# Variants of a minibinder against UPF0102 protein D778_02032

The target was UPF0102 protein D778_02032, from Bacteroidota.

Target sequence: MAYHNELGEWGEQLATEYLLKKGYEILERNYFYDKAEVDIIAKTPTGDCIACVEVKTRNSDVFGDPHSFVSKGKIKLLVKAMDAYLVENDIPLETRFDIIAIIKNKSTEELTHYENAFYHF

Starting binder: DELKEIAKIFEENKEKFDELLKKYGAKSKEIGEFSEKFLPKQKEWIDILMKMPVDEENEESQKLHFKTLIAVRDFYRKAKFILKNQ

Predicted starting complex, target first:
């Protein structure tokens, strides 16, 4: 069970390090609310927005359209989880929903950050 | 169409809110009265938008729907925060 997620855990750590390097403040990792897990909750470098970051890691060099990376059902759960987090912590900032896509294979290690990646639920 | 009407009215209210916030500040009577007046409407819109059918064949409608829902939820939280801190 745990070893099936080793690539995902590595990818999440890489995404965290990327965000820190870009000036984000990491507020939470693996935040659970109801049936949802938010991989990373981070404040943007400007300090005016809170990003919900979904991390997708694969060992093939093919991703699809970033809009297809997260299902409609998961998007709905992530929106509810972020609202709960921000209310619980009394944070009146705007939300942004991002995807960090990571390819890791023997010849490639590539990270792409898609800001405002969601547009349906 | 109900989605476009909600989005239009919301944007008008958001612009007014931003003007009041800039001119009078977050602790002002003006921003508090505006927030209290429109908070119930924002909650109603969240409910409508969460239940609204998604036009799965219209990408622009999908984008507007999600953007509007997130913006209304963000405003609702901000308005509640302002009222709590009056």
């Amino acid at each position: 069970m745990a070893y099936h997620n080793e690539l995902g855990e590595w990818g999440e750590q890489l995404a965290t390090e990327y965000l820190l390097k870009k000036g984000y403040e990491i507020l939470e990792r693996n935040y659970f609310y109801d049936k949802a897990e938010v991989d990373i909750i981070a404040k943007t470098p400007t300090g005016d927005c809170i990003a919900c970051v979904e991390v997708k890691t694969r060992n093939s060099d093919v991703f699809g359209d970033p809009h297809s990376f997260v299902s409609k059902g998961k998007i709905k759960l992530l929106v509810k989880a972020m609202d709960a987090y921000l209310v619980e912590n009394d944070i009146p900032l705007e939300t942004r929903f991002d995807i960090i896509a990571i390819i890791k294979n023997k010849s490639t290690e590539e990270l792409t950050h898609y800001e405002n990646a969601f547009y349906h639920f | 169409d109900e989605l476009k009407e909600i989005a239009k009215i919301f944007e008008e209210n958001k612009e007014k809110f931003d003007e009041l916030l800039k001119k009078y500040g977050a602790k002002s009577k003006e921003i508090g009265e505006f927030s209290e007046k429109f908070l119930p409407k924002q909650k109603e819109w969240i409910d409508i938008l969460m239940k609204m059918p998604v036009d799965e064949e219209n990408e622009e409608s999908q984008k507007l729907h999600f953007k509007t829902l997130i913006a209304v939820r963000d405003f609702y939280r901000k308005a509640k925060f302002i009222l709590k801190n009056q």

All structures and binding effects described here came from computation, not experiment.

## 1. Glu59Trp, Phe66Tyr, Phe81Arg

Binder Glu59 had no steady partner, Phe66 nestled among target Ile75, Val79, Phe97, Phe118, Tyr119 and Phe121, and Phe81 lay against target Asp90 and Pro92. Together, the mutations were predicted to impair binding severely. No reliable complex emerged, and their effects could not be separated.

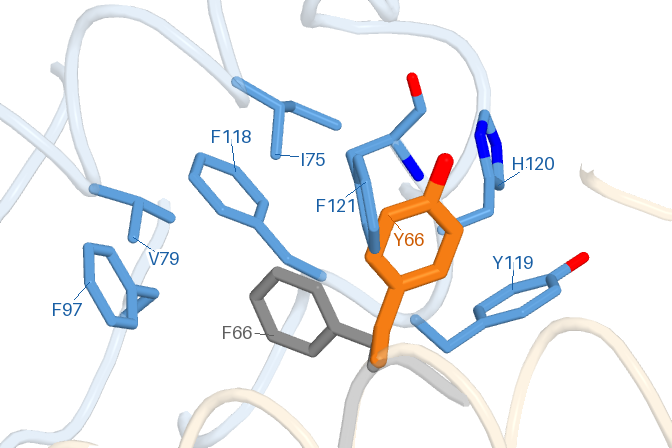
Phe66Tyr overlaid on the template pose, with the old side chain gray, the new one orange and target residues, including Ile75 and Phe97, blue. Here and below, any dashes link polar atoms that lie close in one sampled model; the text follows the consensus of the predictions, so the two can differ.

## 2. Arg77Lys

Binder Arg77, on helix 3, formed a salt bridge with target Asp83, touched Leu86 and Val87, and hydrogen-bonded to the Leu93 backbone. Lysine yielded a far looser predicted binder, with no dependable placement. The charge was preserved, so arginine's reach and branched hydrogen-bonding group probably mattered.

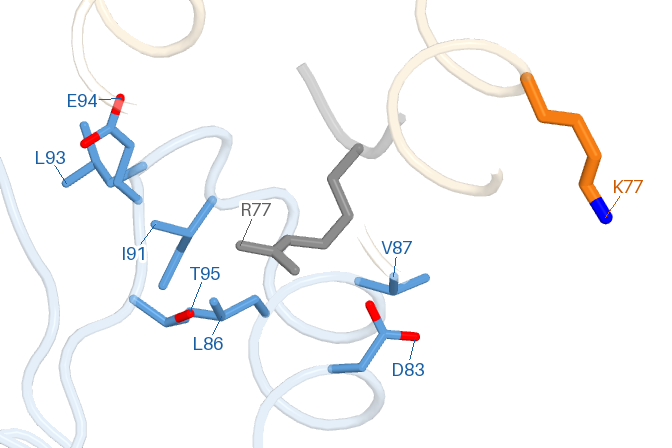
Arg77Lys overlaid on the template pose, with target Asp83 and Leu93.

## 3. Phe81Arg

This mutation alone replaced the binder ring resting on target Asp90 and Pro92. Modelled binding moved sharply downward, and docking became uncertain. Nonpolar contact with the proline seemed more valuable than a positive charge near the aspartate.

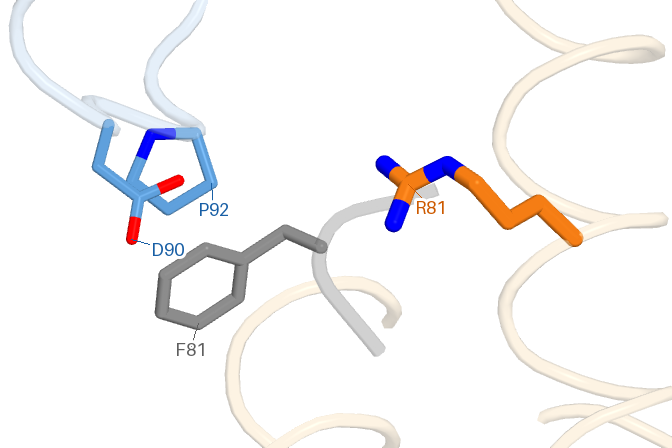
Phe81Arg overlaid on the template pose, with target Asp90 and Pro92.

## 4. Arg73Met, Lys78Val, Phe81Leu

Binder Arg73 touched target Val79 and paired with Asp83, Lys78 grazed target Pro92, and Phe81 covered target Asp90 and Pro92. The mutations had essentially no predicted effect on binding, and the template was kept. Met73 and Leu81 retained their predecessors' partners, and Val78 met Pro92. Either the salt bridge at 73 was dispensable or other contacts offset its loss.

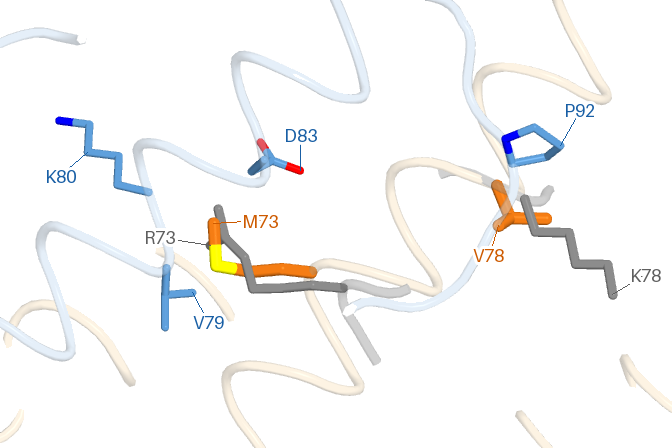
Arg73Met and Lys78Val with target Val79, Asp83 and Pro92.

## 5. Gln62Ser, Arg77Val, Lys78Arg

Binder Gln62 contacted target His120, Arg77 linked target Asp83 and Leu93, and Lys78 brushed target Pro92. The mutations yielded a much looser binder in the model. No clear binding mode remained, plausibly because valine could not replace Arg77's polar contacts.

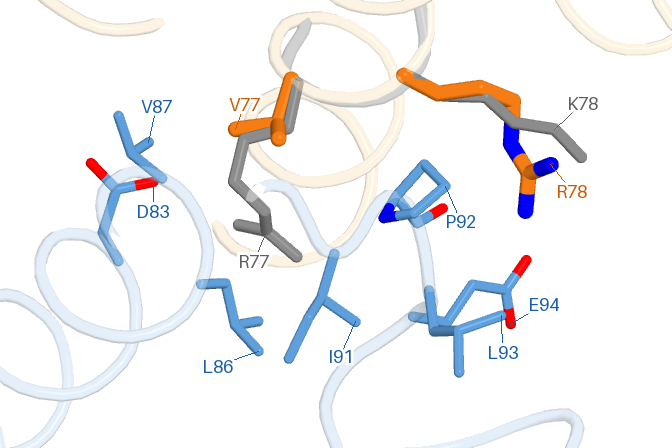
Arg77Val and Lys78Arg overlaid on the template pose, with target Asp83 and Pro92.

## 6. Met50Phe, Glu56Ala, Glu59Asn, Arg77Glu

Binder Met50, on helix 2, grazed target Lys80, and Glu59 lacked a steady partner. Binder loop residue Glu56 paired with target Lys72, and Arg77 with target Asp83. Predicted binding fell steeply, leaving no convincing complex. Glu77 could have repelled Asp83, although the other mutations may have contributed.

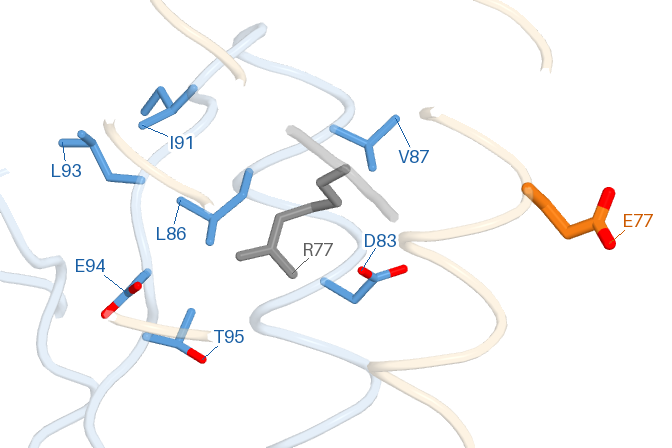
Arg77Glu overlaid on the template pose, with target Asp83 and Leu86.

## 7. Phe75Tyr

Binder Phe75 made no lasting target contact. Adding a hydroxyl left predicted binding about the same, and the template stood. Tyr75 grazed target Glu94 and binder Lys78 paired with that glutamate, while binder Phe66 lost target Phe121, perhaps an even trade.

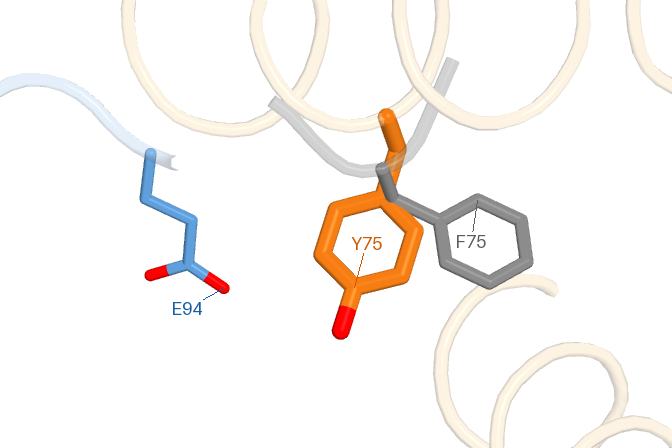
Phe75Tyr with target Glu94.

## 8. Phe81Lys

Lysine replaced the binder ring beside target Asp90 and Pro92. It yielded a far looser computed binder that could not be placed reliably. As with arginine, a flexible, charged chain appeared to be a poor substitute for a hydrophobic surface.

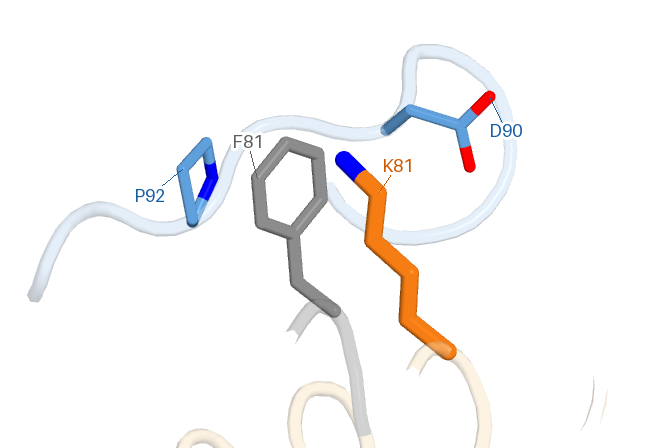
Phe81Lys with target Asp90 and Pro92.

## 9. Leu49Ile, Leu69Tyr, Asp74Leu

Binder Leu69 and, faintly, Leu49 touched target Phe121. Binder Asp74 lay against target Glu94 and hydrogen-bonded to Thr95's backbone and side chain. Per the model, binding moved far downward. The complex was unresolved; leucine's inability to make those hydrogen bonds offered one possible cause.

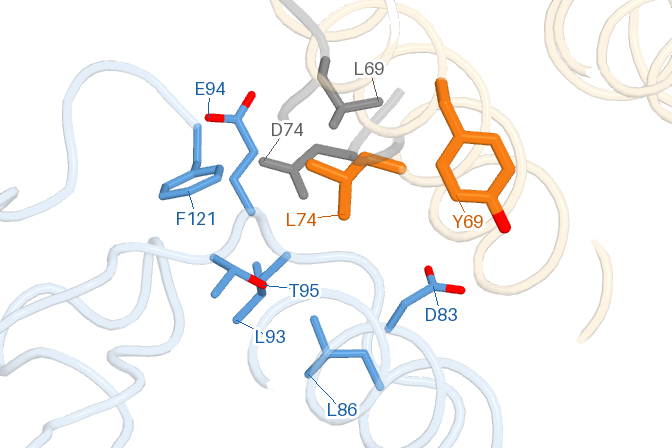
Asp74Leu and Leu69Tyr with target Glu94, Thr95 and Phe121.

## 10. Lys78Trp, Phe81Ile, Lys84Arg

All three binder positions faced one target loop: Lys78 skimmed its Pro92, Lys84 paired with its Asp90, and Phe81 touched both. The combination greatly impaired predicted binding and gave no trustworthy arrangement. Bulky tryptophan or beta-branched isoleucine may have fitted the loop poorly.

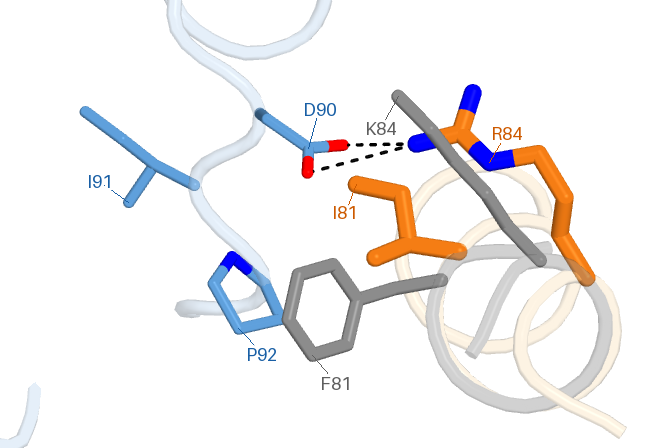
Phe81Ile and Lys84Arg with target Asp90, Ile91 and Pro92.

## 11. Lys14Leu, Lys63Ala, Leu69Phe, Asp74Pro

Binder Lys14, on helix 1, grazed target Glu94, while Lys63, Leu69 and Asp74 engaged target Tyr119, Phe121 and Thr95, respectively. The mutations yielded a much looser predicted binder with no settled position. Proline could have both removed the Thr95 hydrogen bonds and distorted helix 3, but it was not tested alone.

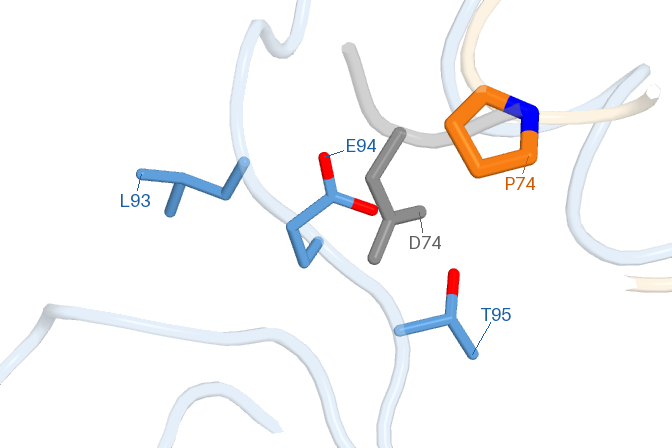
Asp74Pro with target Leu93, Glu94 and Thr95.

## 12. Phe66Tyr, Phe81Arg, Lys84Arg

Binder Phe66 occupied the hydrophobic patch around target Ile75, while Phe81 and Lys84 met target Asp90. Computed binding dropped sharply, without a credible complex. Phe81Arg had done the same alone, so little could be inferred about its companions.

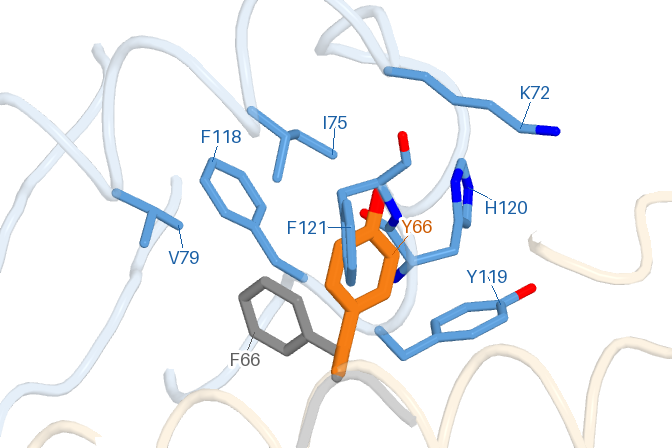
Phe66Tyr overlaid on the template pose, with target Ile75, Val79 and Phe118.

## 13. Gln62Ala, Phe66Leu, Lys84Arg

Binder Gln62 touched target His120, Phe66 filled the hydrophobic patch, and Lys84 paired with target Asp90. These mutations improved predicted binding, and the variant became the template. Ala62 grazed target Lys72, Leu66 touched Lys72 and Ile75, and Arg84 kept the salt bridge. Binder Met50, Val54 and Glu56 gained packing against target Lys80, Lys76 and Lys72, respectively. The binder may have settled differently, though no single mutation could be credited.

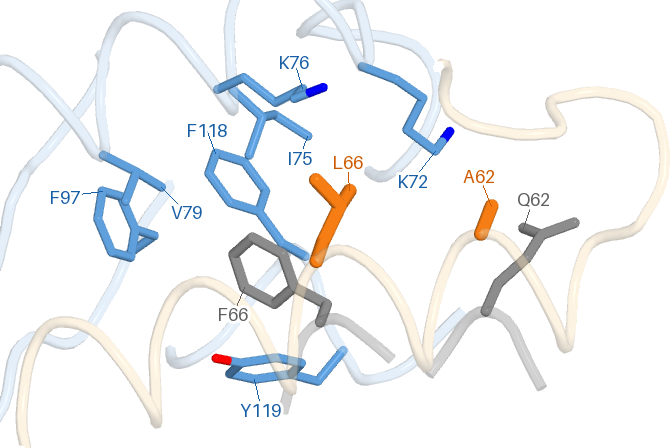
Phe66Leu and Gln62Ala with target Lys72 and Ile75.

## 14. Arg73Tyr

In the new template, binder Arg73 touched target Lys80 and paired with Asp83. Tyrosine yielded a far tighter predicted binder and was carried forward. Tyr73 lay against target Val79 and Asp83, suggesting that a rigid ring covering this helix surface was worth more than the salt bridge.

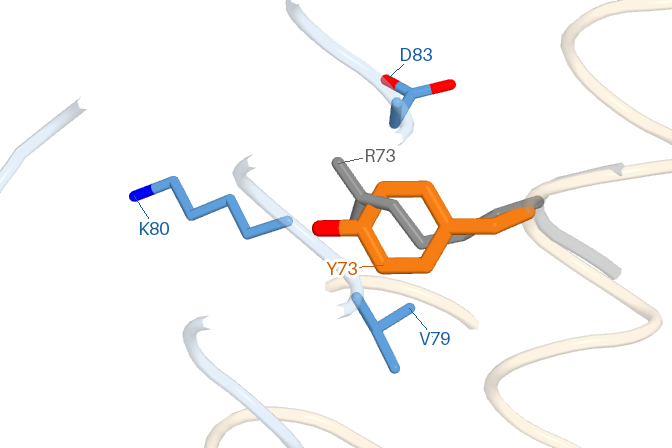
Arg73Tyr with target Val79, Lys80 and Asp83.

## 15. Val54Asp, Asp74Tyr, Arg84Lys

Binder Val54 touched target Lys72, Asp74 hydrogen-bonded to target Thr95, and Arg84 paired with target Asp90. Modelled binding moved far below the template's. Asp54 paired with target Lys76, Tyr74 reached target Glu94 and Tyr119, and Lys84 met target Pro92. These contacts apparently could not repay the lost links to Thr95 and Asp90.

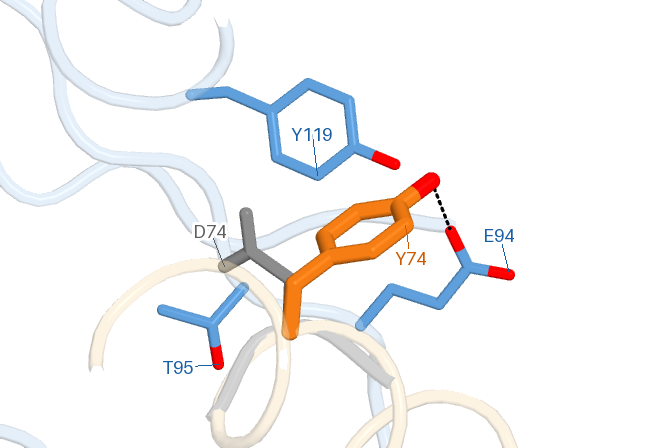
Asp74Tyr with target Glu94, Thr95 and Tyr119, the template overlaid on the new pose.

## 16. Glu56Asp, Tyr73Asp, Arg77Lys

Binder Glu56 rested on target Lys72, while Tyr73 and Arg77 both met target Asp83. The mutations severely impaired predicted binding, and no reliable placement remained. Arg77Lys had already been damaging alone, and Asp73 probably added repulsion from Asp83.

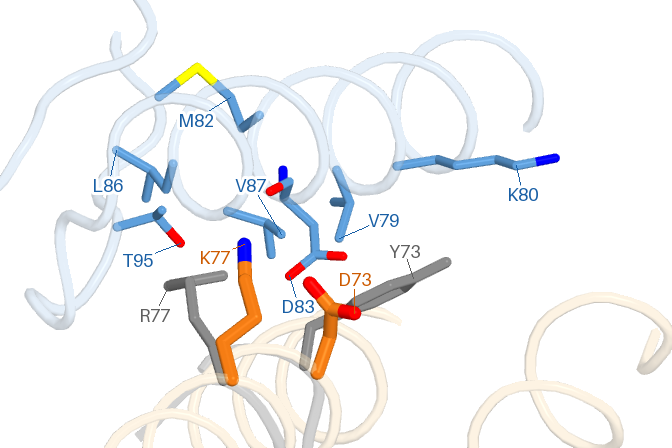
Arg77Lys and Tyr73Asp overlaid on the template pose, with target Val79 and Asp83.

## 17. Phe81Arg

Binder Phe81 still covered target Asp90 and Pro92. On this template, arginine yielded a much looser modelled binder. Arg81 touched Pro92 and formed both a salt bridge and a backbone hydrogen bond with Asp90, so the contacts did not explain the decline. Stripping water from the charged group may have cost too much.

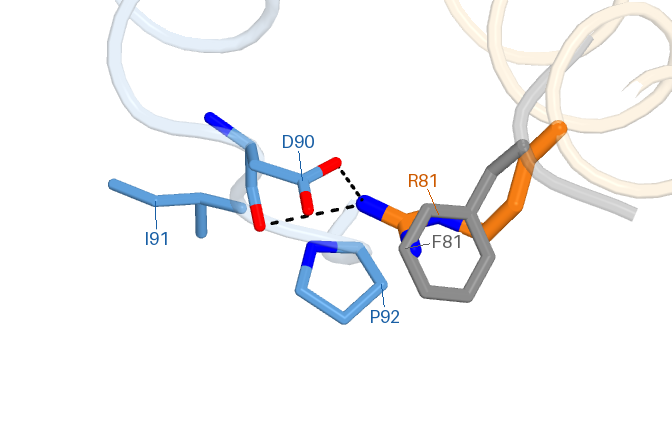
Phe81Arg with target Asp90, Ile91 and Pro92.

## 18. Ala62Gln, Leu66Phe, Phe75Tyr, Tyr76Lys

Binder Ala62 grazed target Lys72, Leu66 touched Lys72 and Ile75, and binder Phe75 and Tyr76 had no steady partners. Predicted binding moved upward, making this variant the template. The restored Gln62 and Phe66 both met Lys72, and Tyr75 brushed target Glu94. New salt bridges, from binder Lys76 to target Asp83 and binder Lys78 to target Glu94, plausibly helped, although the contributions were not isolated.

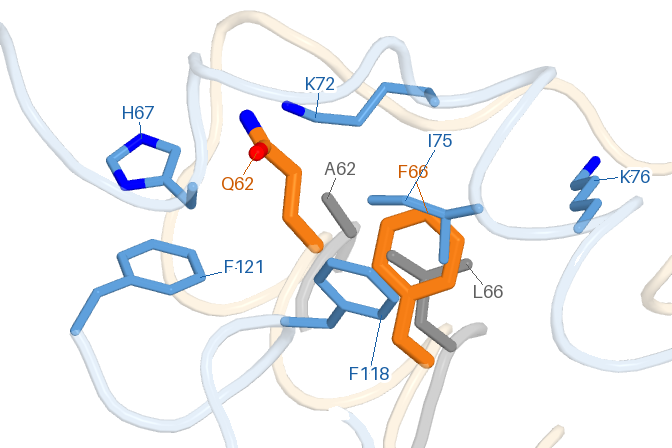
Leu66Phe and Ala62Gln with target Lys72 and Ile75.

## 19. Met50Trp, Tyr73Trp, Lys78Gln

Binder Met50 lay against target Lys76 and Lys80, Tyr73 covered target Val79 and Asp83, and Lys78 paired with target Glu94. The mutations were predicted to impair binding heavily, leaving no well-defined complex. Crowding by the tryptophans or loss of the salt bridge could have been responsible.

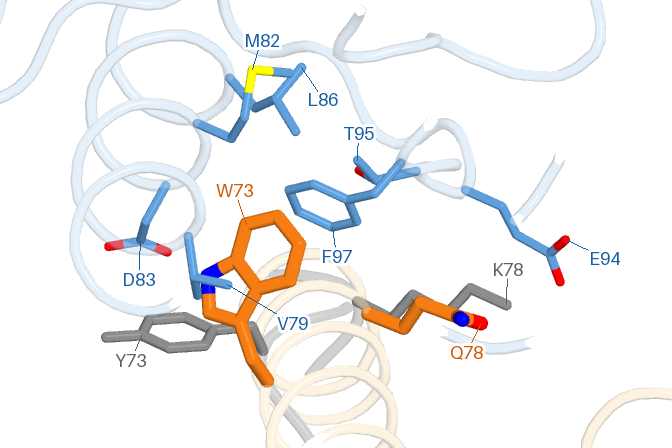
Tyr73Trp and Lys78Gln with target Val79, Asp83 and Glu94.

## The best design and what the predictions favored

Variant 18 was the best overall, with far better predicted binding than the start. Its net mutations were Arg73Tyr, Phe75Tyr, Tyr76Lys and Lys84Arg.

Final binder: DELKEIAKIFEENKEKFDELLKKYGAKSKEIGEFSEKFLPKQKEWIDILMKMPVDEENEESQKLHFKTLIAVYDYKRKAKFILRNQ

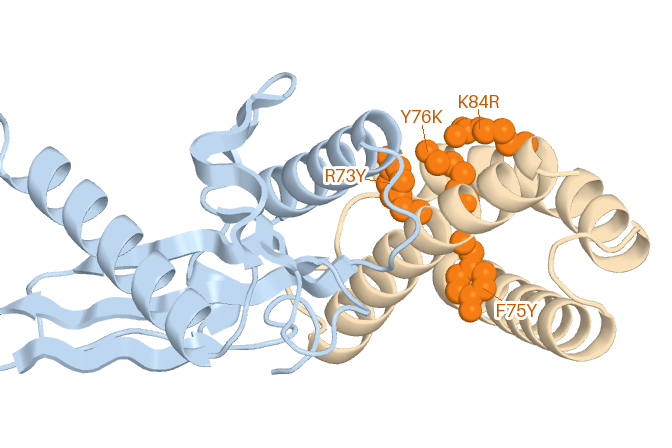
The final complex, with the target pale blue, the binder pale orange and side chains that differ from the start as orange spheres.

The predictions favored an interface carried by binder helix 3. The clearest preferences were tyrosine at 73 over target Val79 and Asp83, arginine at 77 between target Asp83 and the Leu93 backbone, and a hydrophobic residue at 81 against target Pro92. Phenylalanine served there, and leucine was tolerated in one combination.

Less direct evidence favored aspartate at binder position 74 for target Thr95, and positive side chains at 76, 78 and 84 for target Asp83, Glu94 and Asp90. Phenylalanine or leucine at binder position 66 covered target Ile75, while the unvaried binder Ile70 met target Val79, Phe97 and Tyr119. The binder backbone around Met50 held target Lys76.

The predictions argued against replacing Arg77, even with lysine, and against a positive charge at 81, even when it formed a salt bridge. Variants that removed Asp74 or put aspartate or tryptophan at 73 also fared badly, though always alongside other mutations.